Mutating a minibinder against a tail protein

The target is a tail protein from metagenomes, possibly a single domain of it: MLLDSSLILLDGSIDLAPATDTPPISTTRDAATGAAVLDLRTTGWKGLAAVLVMADAASNAGDTLTAFLEASDTEDMTGTVTGITELGKFGIADATKGIILGSEVPAIVVLRFATYKRYLRLNATVSADDSFYTVYCYVTPHPFYVVS

The starting binder is a 93-residue minibinder: GEKERRRRFERLFYYKKAIAIMEMMRKVANTNMTYEEYRKLALEKFDAIMEELKGFGISEKERQFYLSEFMYHAEYVFEFSKNYKKIRDERDN

Structure prediction before any mutation:
Amino acid sequence: MLLDSSLILLDGSIDLAPATDTPPISTTRDAATGAAVLDLRTTGWKGLAAVLVMADAASNAGDTLTAFLEASDTEDMTGTVTGITELGKFGIADATKGIILGSEVPAIVVLRFATYKRYLRLNATVSADDSFYTVYCYVTPHPFYVVS
Amino acid sequence: GEKERRRRFERLFYYKKAIAIMEMMRKVANTNMTYEEYRKLALEKFDAIMEELKGFGISEKERQFYLSEFMYHAEYVFEFSKNYKKIRDERDN
Repeated sequence: MLLDSSLILLDGSIDLAPATDTPPISTTRDAATGAAVLDLRTTGWKGLAAVLVMADAASNAGDTLTAFLEASDTEDMTGTVTGITELGKFGIADATKGIILGSEVPAIVVLRFATYKRYLRLNATVSADDSFYTVYCYVTPHPFYVVS
Repeated sequence: GEKERRRRFERLFYYKKAIAIMEMMRKVANTNMTYEEYRKLALEKFDAIMEELKGFGISEKERQFYLSEFMYHAEYVFEFSKNYKKIRDERDN
């Protein structure tokens, strides 16, 4: 299989749950989570959007998914505060904290962004004992729809 | 009413479109897919979505609008994914 860095941050191959919600630290896709750091290769990508797709009903209505788009100058995303930049939050119930409730999925959240940092990842965590099951996240040059 | 039905259709359509776009991006990244093969795949995915949503009674005119929008987005994604793959391959080799 070719190494896949196809602008996909989370490929939905593994259910998103507390055991599988560890953010990636490598551009090599983690088979245990389906997540990868994306190498943008160059600066100056403009008009990009990250699309978070929550394809299934969550395990419970009160479950929480907390999701951020993060960028770094290092592939391993281990930088300090100065090394990691939060580009935005994927919130529905609480947009300022990036919180999505289980009662709000299935759903799509679109986050437009720009960055000078080279590496990008989804940082998506779920509350204990929760599952959001199939979740995808990818980058596109232009989302041809508005979803809220 | 008809506006409510269309809004419910559009919510589901754009949700399914987002999934289809992700699947096609993955295939472009992992294969040496030609434009013709990609276009055929995009049409197949659009047709599958519309079959799943046939209960909404979308007119042929409405269908052509969503088809046109879907194909425009899919083709844009093809070009972007091919350029990204080319840049990646040049730096890794």

All structures and binding effects described here are computed predictions, not measurements.

Binder I21, in helix 1, rests against target Y138. Is the I21→F mutant predicted to out-bind the starting design?

Result: No, it falls short, and the start remains the running best. No reliable bound structure emerges, but a rigid ring may be too bulky beside Y138.

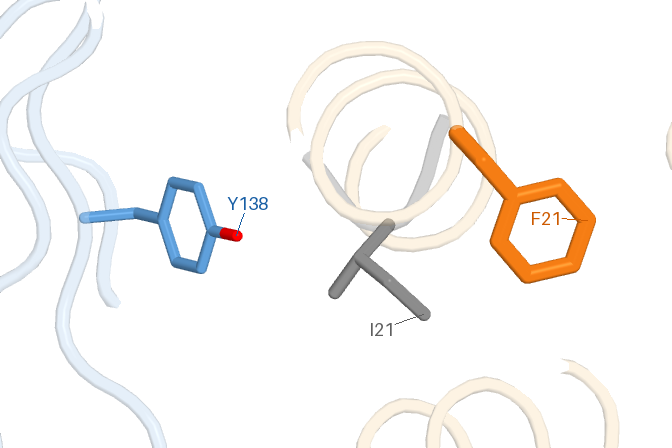
I21→F overlaid on the earlier pose near target Y138, with the old side chain gray, the new one orange and target residues blue. Dashes in these pictures mark polar contacts in a single prediction; the text follows the consensus of the predictions, so the two can differ.

Binder M22, in helix 1, touches target I8, D11, Y136 and Y138. Is predicted binding better, worse or the same with M22→V?

Result: Worse. The mutant's placement is uncertain. Short, branched valine probably cannot span the surface that flexible methionine covers.

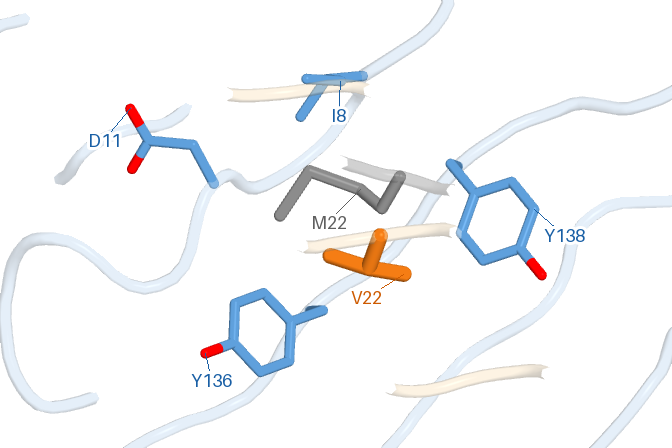
M22→V with target I8, D11, Y136 and Y138.

Consider A18→K in helix 1, where the binder's backbone hydrogen-bonds to target Y138. Does it raise, lower or preserve predicted binding?

Result: It lowers it. The complex cannot be modelled with confidence, though a long, charged side chain plausibly lacks room so close to the target.

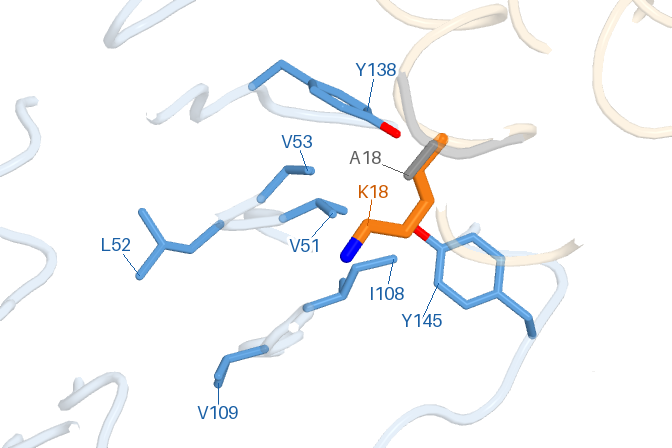
A18→K overlaid on the earlier pose, with target V53, I108 and Y138.

Binder R11, in helix 1, only grazes target P106 and S148. Briefly, what does R11→V do to predicted binding?

Result: It impairs it. There is no dependable pose, and arginine's faint contacts do not explain the loss.

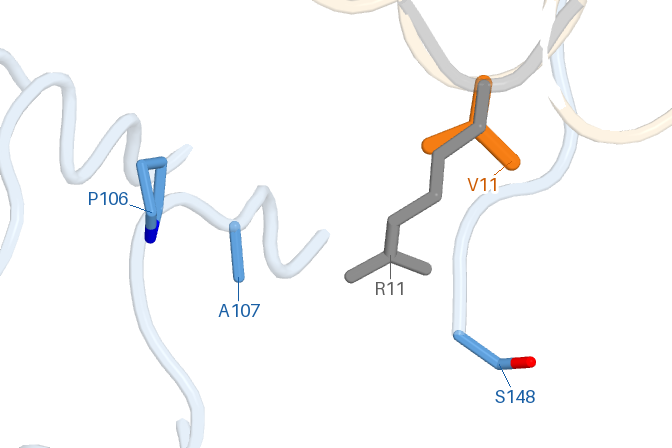
R11→V overlaid on the earlier pose, with target P106, A107 and S148.

Binder Y14, in helix 1, lies against target Y145. How is the Y14→I mutant expected to bind compared with the running best?

Result: About equally, so it is not kept. Isoleucine meets target I108 and F144 instead. Binder N30 gains a hydrogen bond to the backbone of target D4, while binder A29 leaves target S6. These exchanges may cancel out.

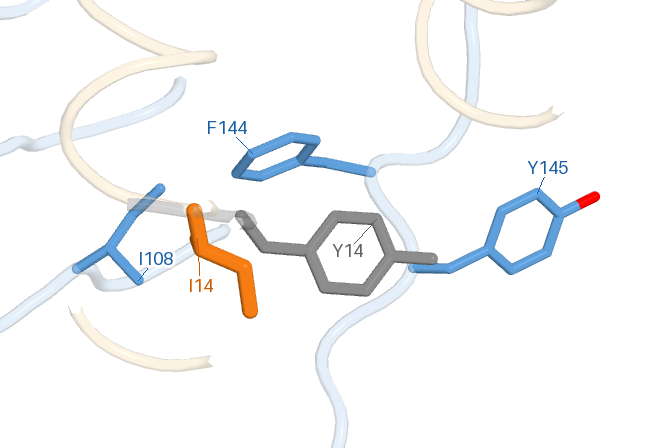
Y14→I with target I108, F144 and Y145.

Binder M25, in helix 1, sits against target L7 and Y138. Can M25→V beat the running best in predicted binding?

Result: No, it does worse, with no trustworthy bound arrangement. As at binder position 22, valine may be too short, and it also tends to suit a helix less well.

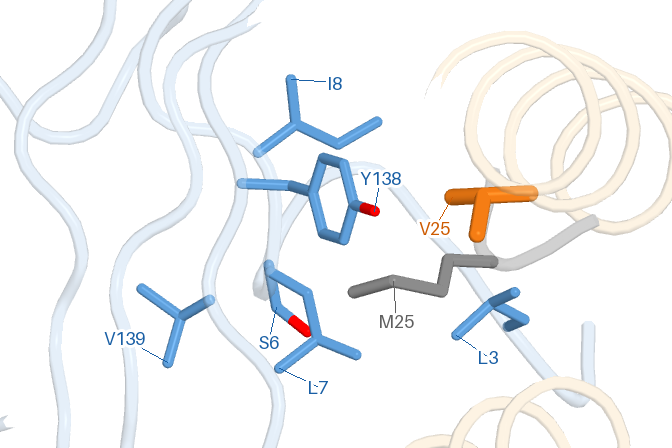
M25→V with target L7, I8 and Y138.

Binder F80, in helix 3, nestles among target L7, W45, L48 and P141. Is the F80→N mutant predicted to bind better, worse or the same?

Result: Worse. Its new contacts are uncertain, but small, polar asparagine is likely a poor substitute for a ring in this hydrophobic patch.

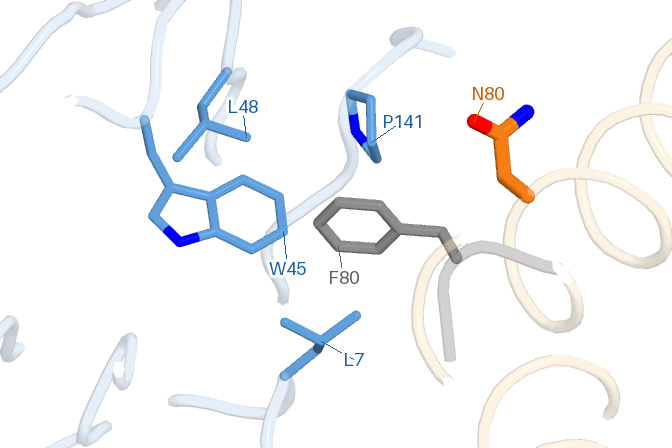
F80→N with target L7, W45, L48 and P141.

Consider A18→R, again at the helix 1 alanine whose backbone bonds to target Y138. Does modelled binding rise, fall or hold?

Result: It falls sharply, and no convincing complex is found. Like lysine, arginine probably brings too much bulk and charge into a tight space.

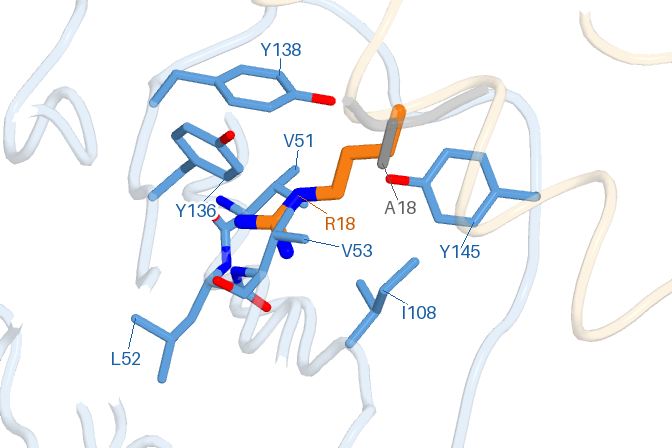
A18→R overlaid on the earlier pose, with target V53, I108 and Y138.

Binder A29, in helix 1, touches target S6. In short, what is the predicted effect of A29→Y on binding?

Result: Essentially none, and alanine stays. Tyrosine contacts target S5 and S6 and hydrogen-bonds to the side chain and backbone of S5, while binder H73 gains a bond to target T140. The new bonds may merely replace ones made with water.

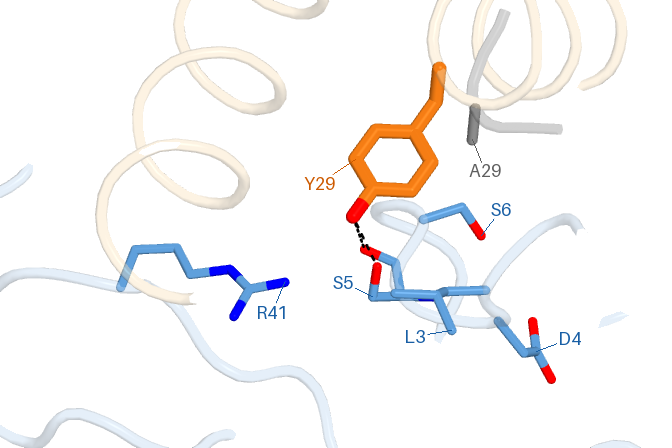
A29→Y with target D4, S5 and S6.

Binder Y15, in helix 1, contacts target V53, A55 and P106 and hydrogen-bonds to the A55 backbone. How does the Y15→V mutant compare with the running best?

Result: It is predicted to bind far more tightly and becomes the running best. Valine settles against target P106, A107 and I108, although binder H73 loses its bond to the backbone of target H142. A compact hydrophobic group may let the helix seat better, outweighing the lost hydrogen bonds.

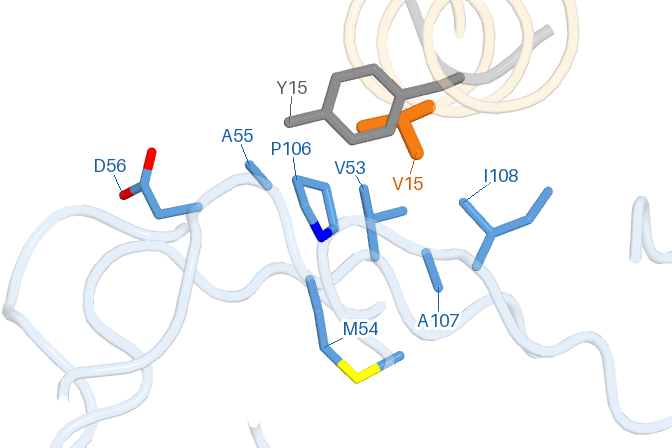
Y15→V with target V53, A55, P106, A107 and I108.

In the design now carrying V15, binder R88 in helix 3 leans on target R41. Is R88→N expected to out-bind the running best?

Result: No, it ties and is set aside. Asparagine only brushes target S5 and R41, suggesting that the arginine contact adds little overall.

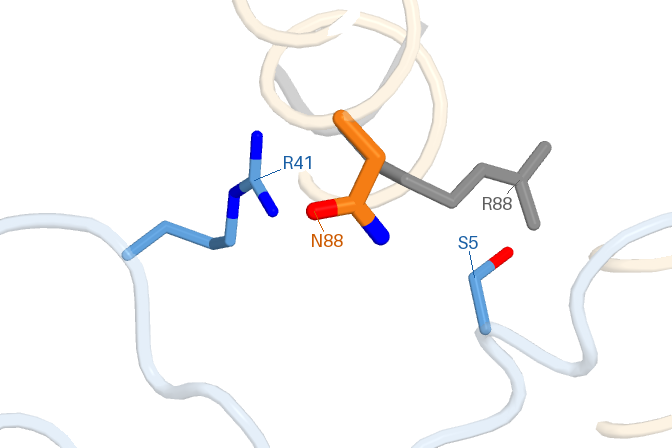
R88→N with target S5 and R41.

Binder Y84, in helix 3, touches target L7 and W45 and hydrogen-bonds to the backbone of target D39. Is computed binding better, worse or the same with Y84→H?

Result: Far worse. Histidine contacts target L7 and L40 but loses W45 and the D39 bond. Binder V15 and I87 also lose contact with target P106 and W45, respectively. Gains at binder K17, A18 and H73 apparently cannot make up for the smaller, more polar ring.

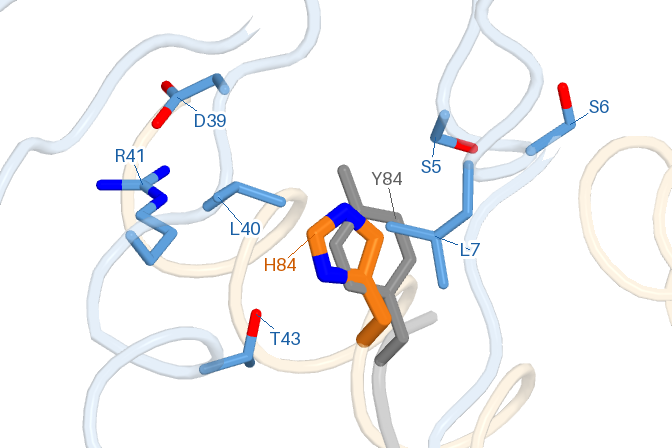
Y84→H with target L7, D39 and L40.

Consider Y84→L, replacing that same binder tyrosine beside target L7, W45 and D39. Does it raise, lower or preserve predicted binding?

Result: It lowers it. Leucine keeps L7 and W45 but lacks the D39 bond. Binder I87 leaves W45, and binder R91 loses its bond to the backbone of target R41. Both replacements suggest that tyrosine's reach and hydroxyl matter, with leucine's retained packing perhaps softening the loss.

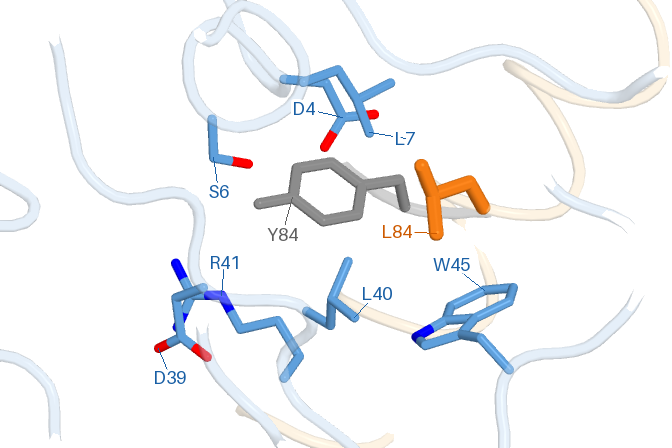
Y84→L with target L7, D39 and W45.

In the running best, binder A18 in helix 1 touches target V53 and I108, besides its backbone bond to Y138. Briefly, how does A18→E affect predicted binding?

Result: It impairs it severely. Glutamate still meets V53 and I108 and hydrogen-bonds to Y138, but burying its charge is probably costly. Long residues of either charge fare badly here, pointing to a small, nonpolar site.

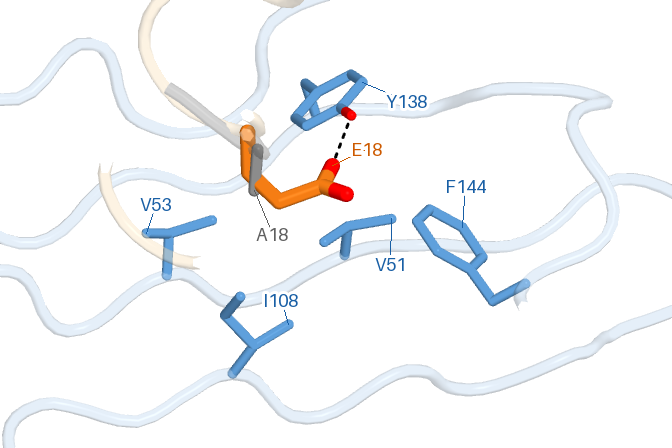
A18→E with target V53, I108 and Y138.

Binder R91, in helix 3, lies against target R41 and hydrogen-bonds to its backbone. How does the R91→E mutant bind relative to the running best?

Result: More tightly, by prediction, so E91 joins V15 in the running best. Glutamate forms salt bridges with target R41 and R118. Pairing with these positive charges seems to outweigh both the nearby negative target D39 and the loss of binder V15's contact with target P106.

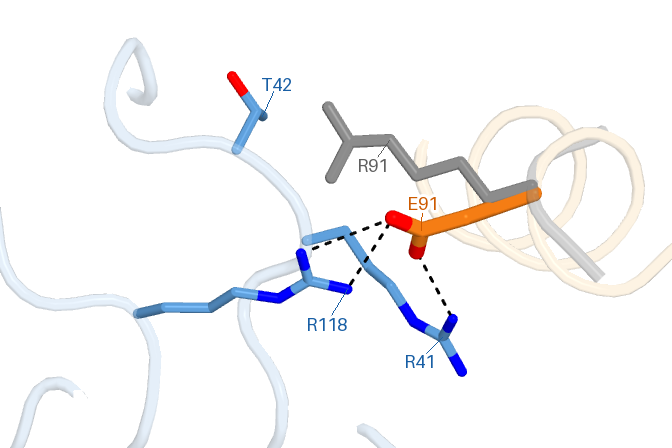
R91→E with target R41, T42 and R118.

Binder E52, in helix 2, has no steady contact with the target. Can E52→K surpass the running best in modelled binding?

Result: No, it falls far short, and its pose is unresolved. Interface contacts do not explain this, though reversing the charge might disturb the binder's own fold.

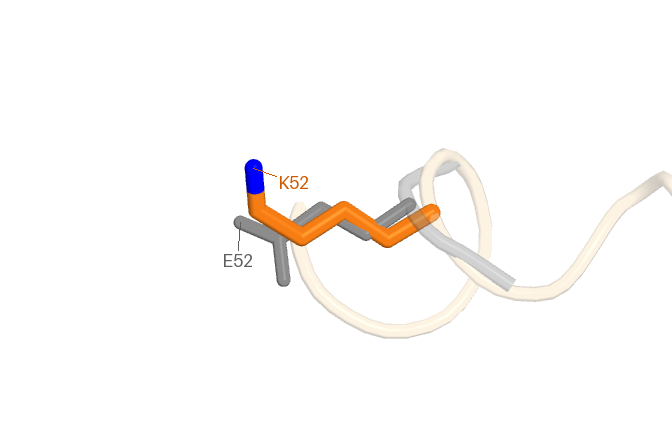
E52→K overlaid on the earlier pose, with no target residue close enough to draw.

Binder A29, in helix 1, now only skims target S5. Is the A29→L mutant predicted to bind better, worse or the same?

Result: Better, and L29 is carried forward with V15 and E91. Leucine packs against target S6 and L7. Binder V15 regains target P106, binder Y72 meets target P143, and binder H73 bonds to the backbone of target P141. Reaching hydrophobic L7, which tyrosine did not do in the earlier background, may explain the gain.

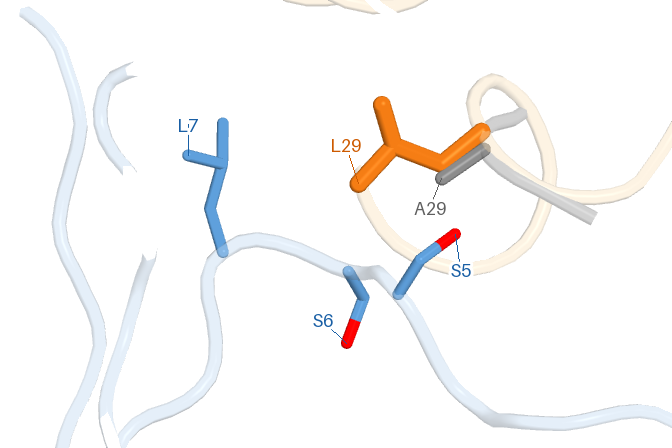
A29→L with target S5, S6 and L7.

Consider Y76→L in binder helix 3, where tyrosine rests on target P141 and P143. Does it raise, lower or preserve predicted binding?

Result: It roughly preserves it, and tyrosine stays. Leucine touches both prolines, so a ring seems unnecessary. Binder N30 and R88 gain polar contacts with target D4, while binder L29 and H73 lose their packing against target S6 and F144, respectively.

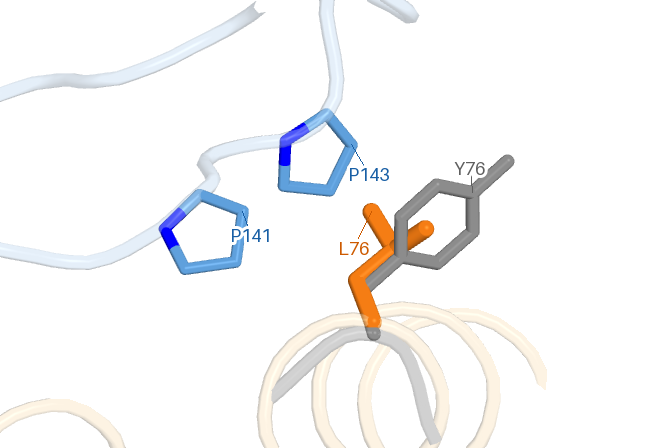
Y76→L with target P141 and P143.

The best design overall combines Y15→V, A29→L and R91→E and is predicted to bind far better than the start, with a confidently modelled interface: GEKERRRRFERLFYVKKAIAIMEMMRKVLNTNMTYEEYRKLALEKFDAIMEELKGFGISEKERQFYLSEFMYHAEYVFEFSKNYKKIRDEEDN

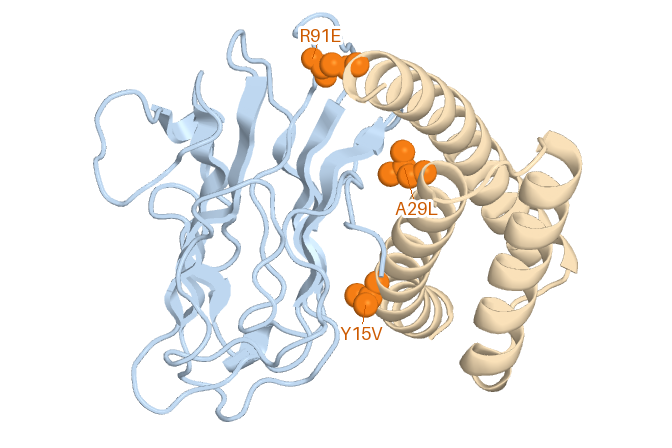
The whole final complex, with the target pale blue, the binder pale orange and the mutated side chains as orange spheres.

The predictions favor a largely hydrophobic interface carried by binder helices 1 and 3. On helix 1, they prefer compact valine at 15 against target P106, A107 and I108, and small alanine at 18. Isoleucine at 21 and long methionines at 22 and 25 gather around target Y138, and leucine at 29 reaches target L7.

On helix 3, they favor phenylalanine at 80 and tyrosine at 84 against target L7 and W45, with the tyrosine also bonding to the target D39 backbone. Glutamate at 91 complements target R41 and R118. Binder positions 14, 76 and 88 tolerate the replacements tried.

The predictions argue against long, charged residues at binder position 18, phenylalanine at 21, valine at 11, 22 or 25, smaller or more polar substitutes at 80 and 84, and lysine at 52, even though that position lies away from the interface.